# Side-chain preferences of a minibinder against a DUF4440 protein

The surface covered by the binder lay mostly on the β-strands of the target, a DUF4440 domain-containing protein from Enterococcus rotai. It presented leucine, valine and phenylalanine side chains, alongside acidic and polar groups and a few loop residues.

Target sequence: MIKQELVTLELKIQQEDVRSDKKQLAQLVHDNYLEFGRSGKVWKKADLLVSDQKIPQLHIQSSEFSVQKVGERSYLVSYLTTEKETGKQTNRCSLWVKEENAWQLLFHEGNDFIEEDKS

Starting sequence of the 86-residue binder: MKEVTIIYEPSPKPNLIITFLSDPNVKDLSLFLTIYSKIRILAKKYKVRTSFSMDEKGVFVILLSGKRVNEEIVEKVVKIVKEELQ

A model of the two together, with the target as the first chain:
């Protein structure tokens, strides 16, 4: 139930029509939002709302979702994305918090998948 | 945040663990994530791995691991944590 709801929200915020609708995006994103791209650049809510940098879902396949409760109204959503053209994989993590009656995205990061020694 | 513990193990598998005892509310979550954000940038620069964990009891952890974890990185991490918790 909660997992399906949060996975749906995660997939929704990836969609081009949602990301290009700044009013809808502003409702889904928490005011204290922090995002890390794979480049290491840090984005805040204001940066996200004016950014023309998009990762459209048509280039990414999301899989291996895992949802972990981390507070009364806070959940981590972890998953893997694969770029369709390159096969490049990224480990992604989002923190969703429920403020009043609405889920808002507080945090997102992407880390490049690395096949190095994991010692 | 109530308490921060930083533990550095230089060998045999170098690692640095930062443990926060926090309240799992939005304020402490945001502060923790701000600290993690700066540590993630540092980790990328020095080519060490980093990850975090959280639980609903308010135990938040950042791990840095890899052969390049050293005392210079520890000093920079301590500076980040101190500056953000002021």
């Amino acid at each position: 139930m909660i997992k399906q709801e949060l996975v749906t929200l995660e997939l929704k915020i990836q969609q081009e029509d949602v990301r290009s609708d700044k009013k809808q995006l502003a409702q889904l994103v928490h005011d204290n939002y922090l995002e890390f791209g794979r480049s290491g650049k840090v984005w805040k809510k204001a940066d996200l709302l004016v950014s023309d940098q998009k990762i459209p879902q048509l280039h990414i396949q999301s899989s291996e979702f895992s949802v972990q409760k981390v507070g009364e109204r806070s959940y981590l959503v972890s998953y893997l994305t694969t770029e369709k053209e390159t096969g490049k994989q990224t480990n992604r993590c989002s923190l969703w918090v429920k403020e009043e009656n609405a889920w808002q995205l507080l945090f997102h990061e992407g880390n490049d998948f690395i096949e190095e020694d994991k010692s | 945040m109530k308490e921060v513990t930083i533990i550095y193990e230089p060998s045999p598998k170098p690692n640095l663990i930062i443990t926060f005892l926090s309240d799992p509310n939005v304020k402490d979550l945001s502060l923790f994530l701000t600290i993690y954000s700066k540590i993630r940038i540092l980790a990328k620069k020095y080519k060490v791995r980093t990850s975090f964990s959280m639980d609903e009891k308010g135990v938040f952890v950042i791990l840095l691991s890899g052969k390049r974890v050293n005392e210079e990185i520890v000093e920079k991490v301590v500076k980040i944590v101190k500056e953000e918790l002021q």

In the starting design, the binder's first helix laid Val26, Leu29 and Leu33 against target Val97, Leu95, Leu106 and Phe107. Further along, binder Tyr36 and Arg40 met target Phe36 and Glu109, while Phe52 and Met54 joined the interface from the binder's third strand.

All structures and binding outcomes were computed from modelled complexes, not measured. Each mutant was built from and compared with the baseline, the best design at that point, and all edits refer to the binder.

## 1. p.Val26Asp and p.Ser37Tyr

Consider first p.Val26Asp with p.Ser37Tyr. The pair was predicted to hurt binding. Binder residue 26 exchanged nonpolar contact with target Val97 for a salt bridge to target Arg73, but also approached the like charge of target Glu99. The tyrosine extended beyond target Phe36 to Leu34 and Val42, and binder Lys44 lost its hydrogen bond to the target Arg38 backbone. Either the new charge or the added bulk may have been responsible.

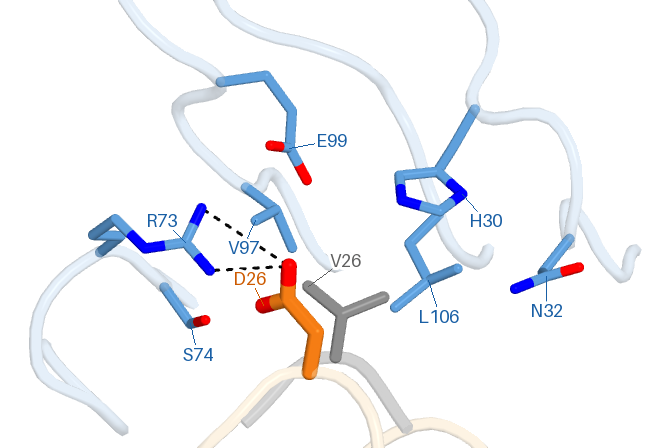
Binder p.Val26Asp near target Arg73, Val97 and Glu99, with the old side chain gray, the new one orange and target residues blue. Each close-up shows one of several predicted models, with close polar atoms joined by dashes; some don't hold up in repeat predictions, and the text doesn't count them.

## 2. p.Leu21Phe and p.Glu56Asp

The edits p.Leu21Phe and p.Glu56Asp appeared to have little effect on predicted binding and were not kept. Neither side chain at binder position 21 touched the target consistently. The shorter Asp56 stayed against target Lys69 and Val70 but lost the salt bridge to the lysine, suggesting that this bridge mattered little.

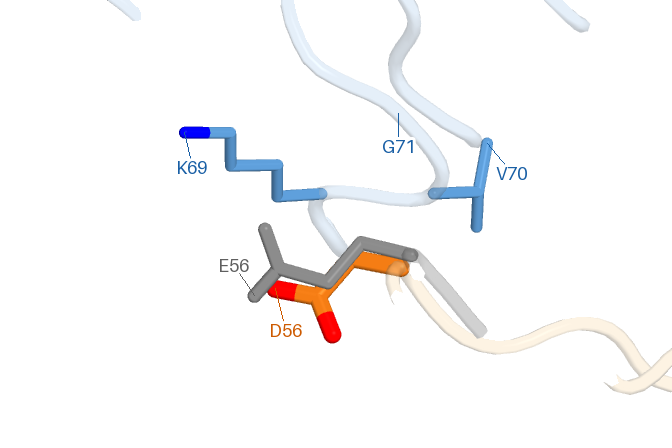
Binder p.Glu56Asp beside target Lys69, Val70 and Gly71.

## 3. p.Pro24Leu

Within a binder loop, p.Pro24Leu disfavored predicted binding. Proline had only grazed target Val70 and Gly71, whereas leucine rested against Gly71. These contacts did not explain the decline, although proline may have usefully restrained the loop.

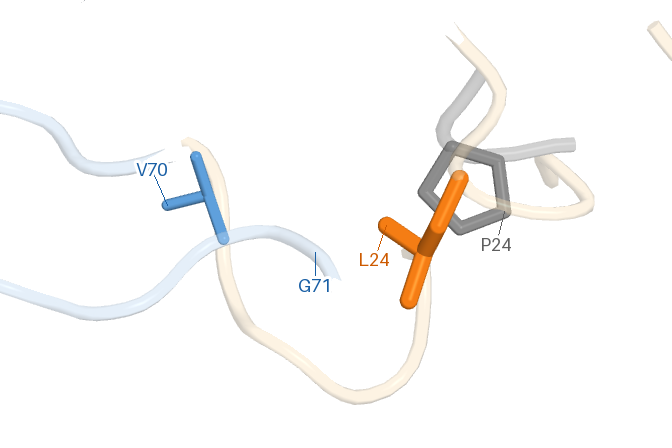
Binder p.Pro24Leu beside target Val70 and Gly71.

## 4. p.Tyr36His

The next mutant carried p.Tyr36His. It helped predicted binding greatly and became the baseline. Tyrosine had contacted target Phe36, Phe107 and Glu109; histidine engaged only Glu109, preserving the hydrogen bond. Along the same helix, binder Leu29 gained target Val70 and binder Leu33 gained target Leu76 and Leu95, although binder Arg40 and Lys44 lost hydrogen bonds to the target backbone. The smaller polar ring may have let the helix settle more closely onto the hydrophobic surface.

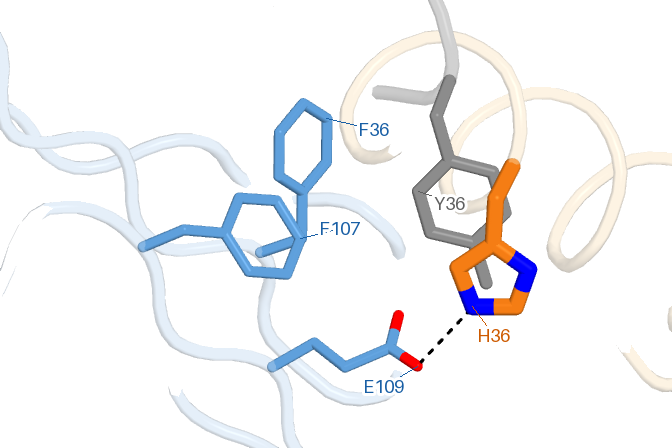
Binder p.Tyr36His with target Phe36, Phe107 and Glu109.

## 5. p.Leu29Phe and p.Asp55Leu

Together, p.Leu29Phe and p.Asp55Leu appeared to impair modelled binding severely. The phenylalanine reached beyond target Val70 and Leu95 to Ser74, Val97 and Leu106, but the binder shifted and its Leu33 left target Leu76. Binder residue 55 remained marginal to the interface. The larger ring may have displaced the helix, though its effect was not isolated.

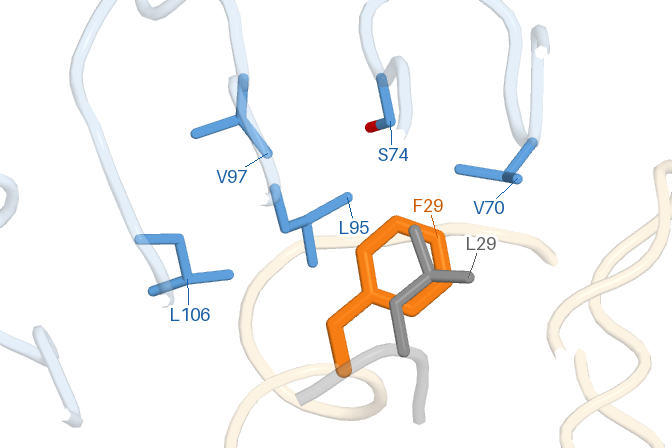
Binder p.Leu29Phe among target Val70, Ser74, Leu95, Val97 and Leu106.

## 6. p.His36Phe and p.Arg49Lys

Within the binding region, p.His36Phe and p.Arg49Lys strongly disfavored predicted binding. The new ring met target Phe36 but could not hydrogen-bond to target Glu109. The binder moved, and its Leu29 and Leu33 lost the contacts gained with histidine. Both arginine and lysine at binder position 49 touched target Glu116, making the loss of histidine the likelier cause.

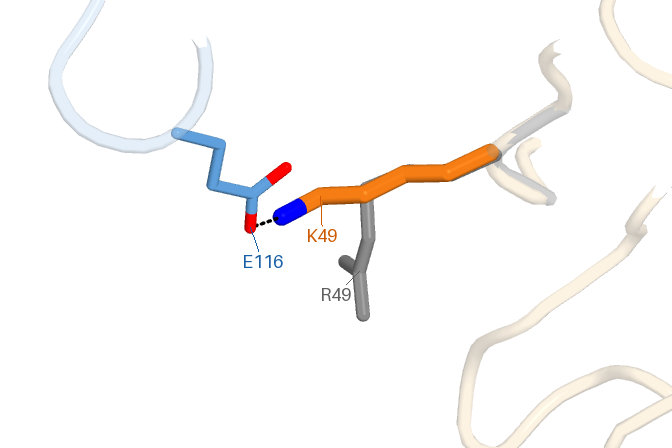
Binder p.Arg49Lys near target Glu116, with the old binder superimposed on the new pose.

## 7. p.Lys67Pro

Consider next p.Lys67Pro. It left predicted binding essentially unchanged and was not retained. Neither residue in this binder loop made steady contact with the target, consistent with the neutral result.

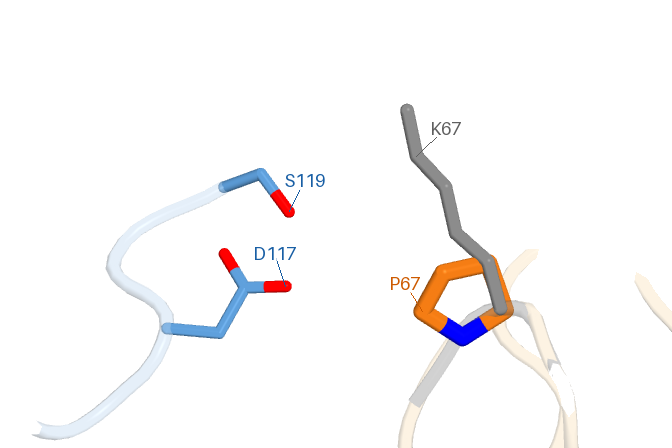
Binder p.Lys67Pro with target Asp117 and Ser119.

## 8. p.Pro24Arg and p.Ser30Phe

The combination of p.Pro24Arg and p.Ser30Phe appeared to improve computed binding, and both edits joined His36 in the baseline. Arginine lay against target Val70 and Gly71, which proline had merely brushed. On the helix, serine had scarcely reached target Leu95 and Leu106, whereas phenylalanine covered target Leu34 and Leu106. Burial of these leucines was a plausible source of the gain, but neither edit was tested alone.

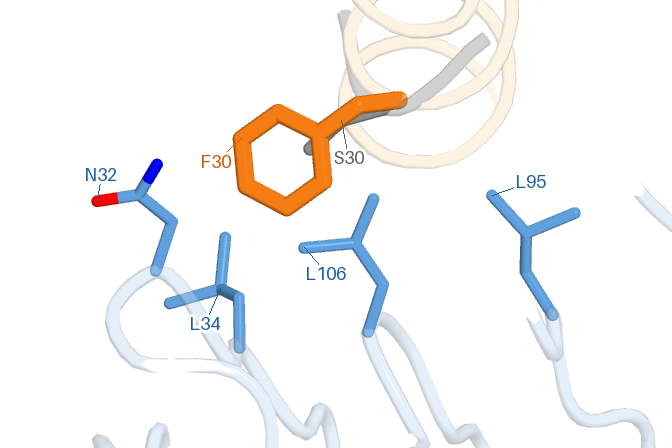
Binder p.Ser30Phe with target Asn32, Leu34, Leu95 and Leu106.

## 9. p.Leu33Glu and p.Lys44Leu

Within the binding helix, p.Leu33Glu and p.Lys44Leu strongly disfavored predicted binding. The mutant could not be placed reliably, so its contacts were unknown. In the baseline, binder Leu33 sat among target Leu76, Leu95 and Phe107, where a carboxylate would probably be costly to bury. Binder Lys44 had formed a salt bridge with target Asp112 and a hydrogen bond to the target Arg38 backbone, neither possible for a leucine side chain.

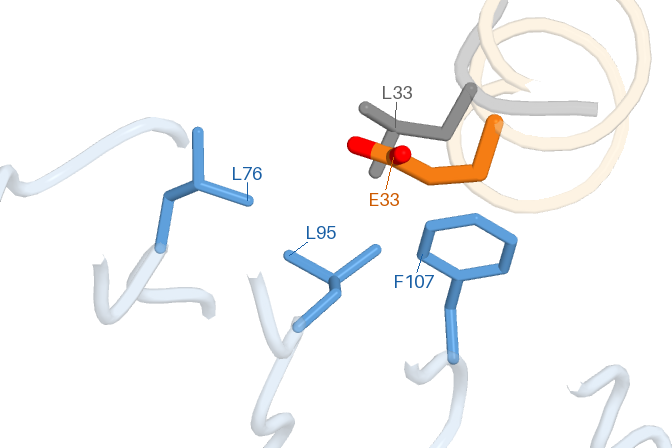
Binder p.Leu33Glu with target Leu76, Leu95 and Phe107.

## 10. p.Leu29Phe and p.Leu33Ile

Another mutant paired p.Leu29Phe with p.Leu33Ile. It hurt predicted binding greatly. The phenylalanine spread onto target Leu76 and Phe107, while the isoleucine lost target Leu76 and Leu95, kept Phe107 and gained Phe36. The binder shifted, pulling its Val26 from target Val97. Both mutants bearing Phe29 had thus moved, suggesting excess bulk there, although the β-branched isoleucine could also have contributed.

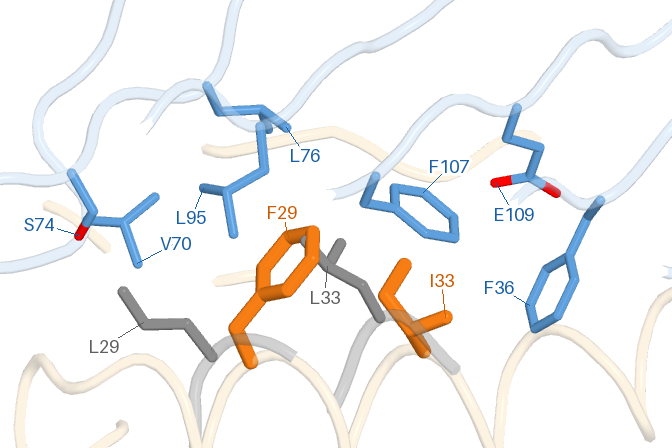
Binder p.Leu29Phe and p.Leu33Ile with target Phe36, Val70, Leu76, Leu95 and Phe107.

## 11. p.Phe30Met and p.Leu33Phe

The edits p.Phe30Met and p.Leu33Phe appeared to impair predicted binding. Binder residue 30 still met target Leu34 and Leu106, and binder residue 33 still met target Leu76, Leu95 and Phe107. The unchanged partners offered no explanation; side-chain shape may have mattered as well as hydrophobicity.

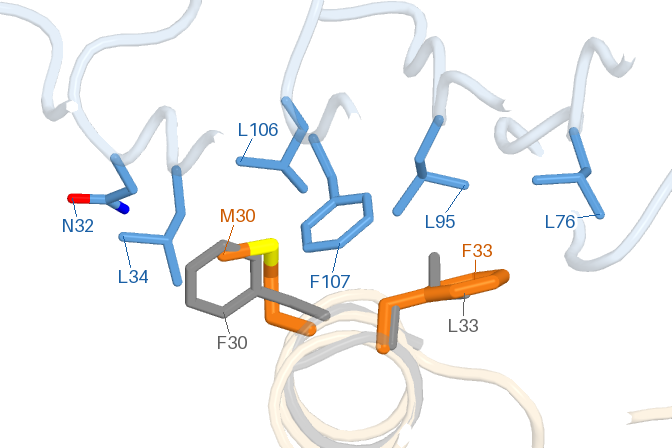
Binder p.Phe30Met and p.Leu33Phe with target Leu34, Leu76, Leu95, Leu106 and Phe107.

## 12. p.Asp55Thr

Within the binder's third strand, p.Asp55Thr had a neutral influence on predicted binding and was not kept. Aspartate had skimmed target Gln68, and threonine only lightly touched Gln68 and Val70. Binder Glu56 regained its salt bridge with target Lys69 without evident benefit, again implying a minor role for that pair.

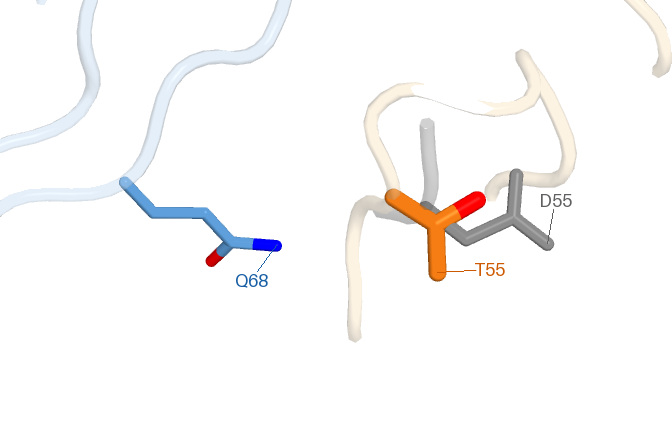
Binder p.Asp55Thr beside target Gln68.

## 13. p.Arg24Lys

Consider now p.Arg24Lys. It did not appreciably change predicted binding, and arginine stayed in the baseline. Lysine kept the contact with target Gly71 but not Val70, suggesting that either long, basic side chain served this loop.

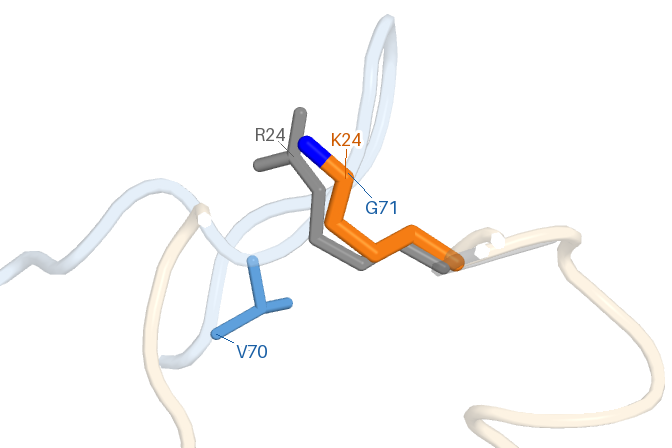
Binder p.Arg24Lys beside target Val70 and Gly71.

## 14. p.Arg40Lys and p.Met54Phe

Together, p.Arg40Lys and p.Met54Phe appeared to impair computed binding severely. Arginine had formed a salt bridge with target Glu109 and hydrogen bonds with target Asn111 and the Gly37 backbone. Lysine, lacking the broad guanidinium group, retained only Asn111. Binder residue 54 lost its backbone hydrogen bond to target Gln68, and its new ring reached target Leu76, which binder Leu33 vacated. Either disruption could have accounted for the decline.

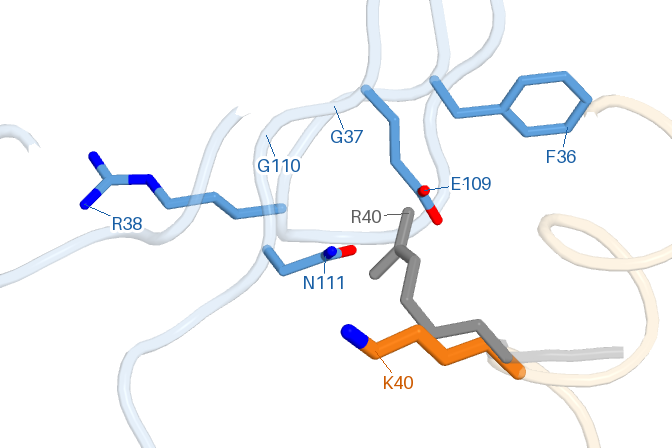
Binder p.Arg40Lys with target Gly37, Glu109 and Asn111.

## 15. p.Phe52Leu

Within the binding region of the third strand, p.Phe52Leu disfavored predicted binding. Phenylalanine had leaned on target Leu76, whereas leucine found no steady partner and was probably too short to span the gap.

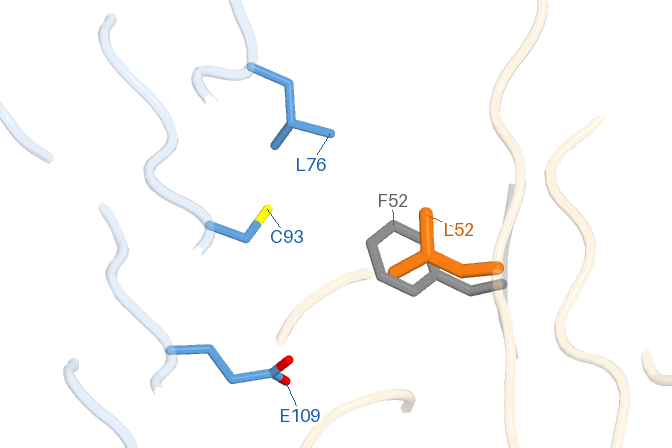
Binder p.Phe52Leu with target Leu76, Cys93 and Glu109.

## 16. p.Met54Ile

The following mutant carried p.Met54Ile. It made little difference to predicted binding and was not retained. Like methionine, isoleucine touched target Val70 and kept the backbone hydrogen bond to target Gln68. Since phenylalanine had lost that bond, preserving the main-chain geometry may have been what mattered here.

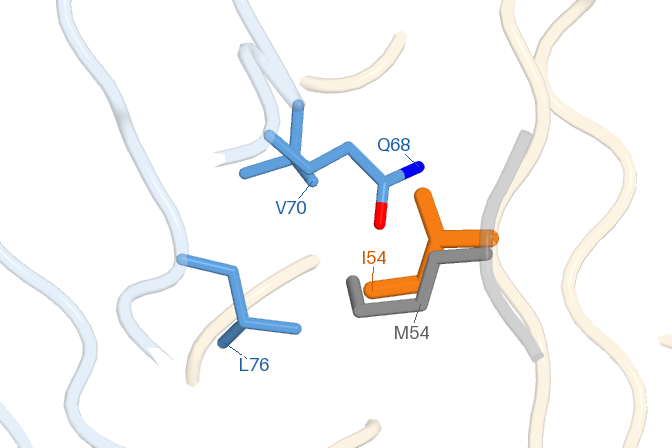
Binder p.Met54Ile with target Gln68, Val70 and Leu76.

## 17. p.Leu33Glu and p.Ser37Val

The pairing of p.Leu33Glu with p.Ser37Val appeared to impair predicted binding greatly. No dependable arrangement of the complex emerged. Binder Ser37 had touched target Phe36 and hydrogen-bonded to target Glu109, a bond that a valine side chain cannot make. Both mutants with Glu33 fared alike, pointing to charge against target Leu76, Leu95 and Phe107 as a likely shared cause.

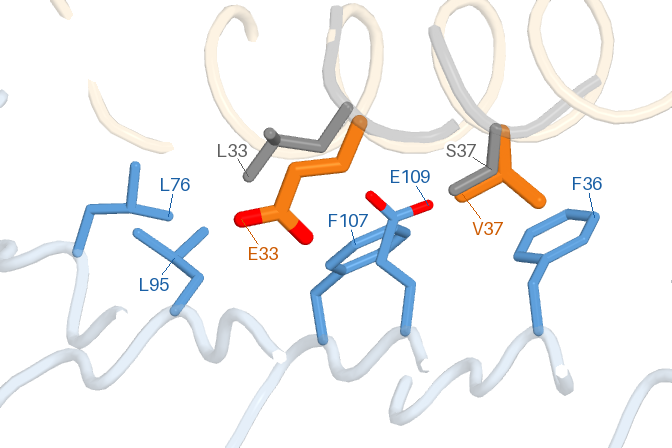
Binder p.Leu33Glu and p.Ser37Val, superimposed on the earlier design's pose, with target Phe36, Leu76, Leu95, Phe107 and Glu109.

## 18. p.Val26Tyr

Near the start of the binding helix, p.Val26Tyr strongly disfavored predicted binding. Tyrosine kept valine's contact with target Val97, added target Leu106 and His30, and hydrogen-bonded to the histidine. These gains did not explain the result. Taken with the earlier aspartate mutant, it suggested that a compact nonpolar residue suited this position.

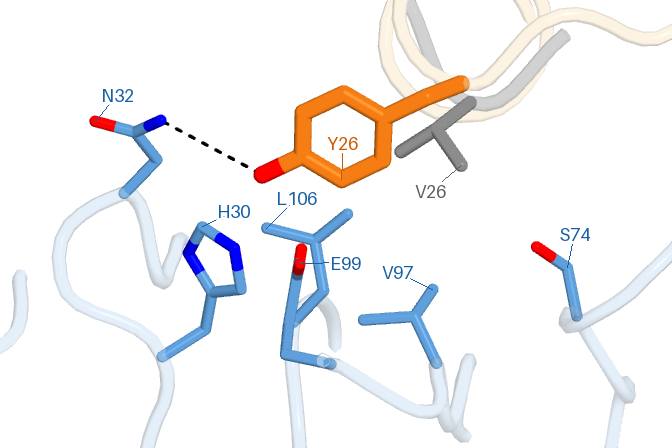
Binder p.Val26Tyr with target His30, Val97 and Leu106.

## The best design and the preferences of the target

The best design was mutant 8, carrying p.Pro24Arg, p.Ser30Phe and p.Tyr36His. It was predicted to bind far better than the starting design, and its interface was modelled with confidence.

Final sequence: MKEVTIIYEPSPKPNLIITFLSDRNVKDLFLFLTIHSKIRILAKKYKVRTSFSMDEKGVFVILLSGKRVNEEIVEKVVKIVKEELQ

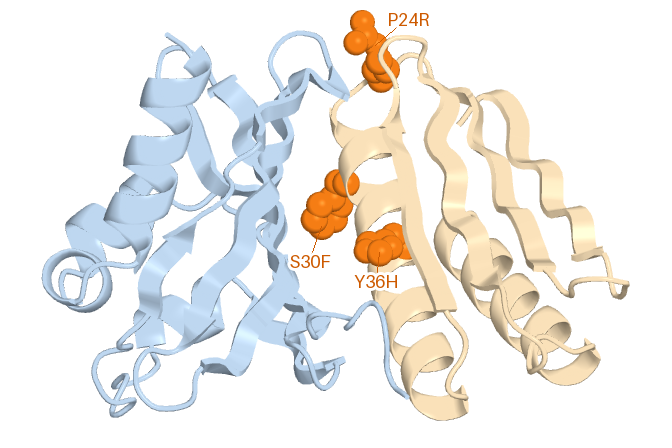
The final complex, with the target pale blue, the binder pale orange and the side chains that differ from the start as orange spheres.

The predictions favored a helix with a closely fitted hydrophobic face: binder Val26 on target Val97, Leu29 on target Val70 and Leu95, Phe30 on target Leu34 and Leu106, and Leu33 among target Leu76, Leu95 and Phe107. Further along, they favored polar side chains. Binder His36, the only edit to bring a gain alone, joined Ser37 and Arg40 around target Glu109, while binder Lys44 paired with target Asp112. Outside the helix, they favored an aromatic ring at binder position 52 to reach target Leu76, and accepted methionine or isoleucine at 54 and arginine or lysine at 24.

The clearest binder residues to avoid, from single edits, were leucine at 24 or 52 and tyrosine at 26. With less certainty, paired edits argued against acidic residues at 26 or 33, phenylalanine at 29, 33, 36 or 54, and lysine at 40. Overall, the predictions favored side chains that kept the helix seated over those that simply touched more of the target.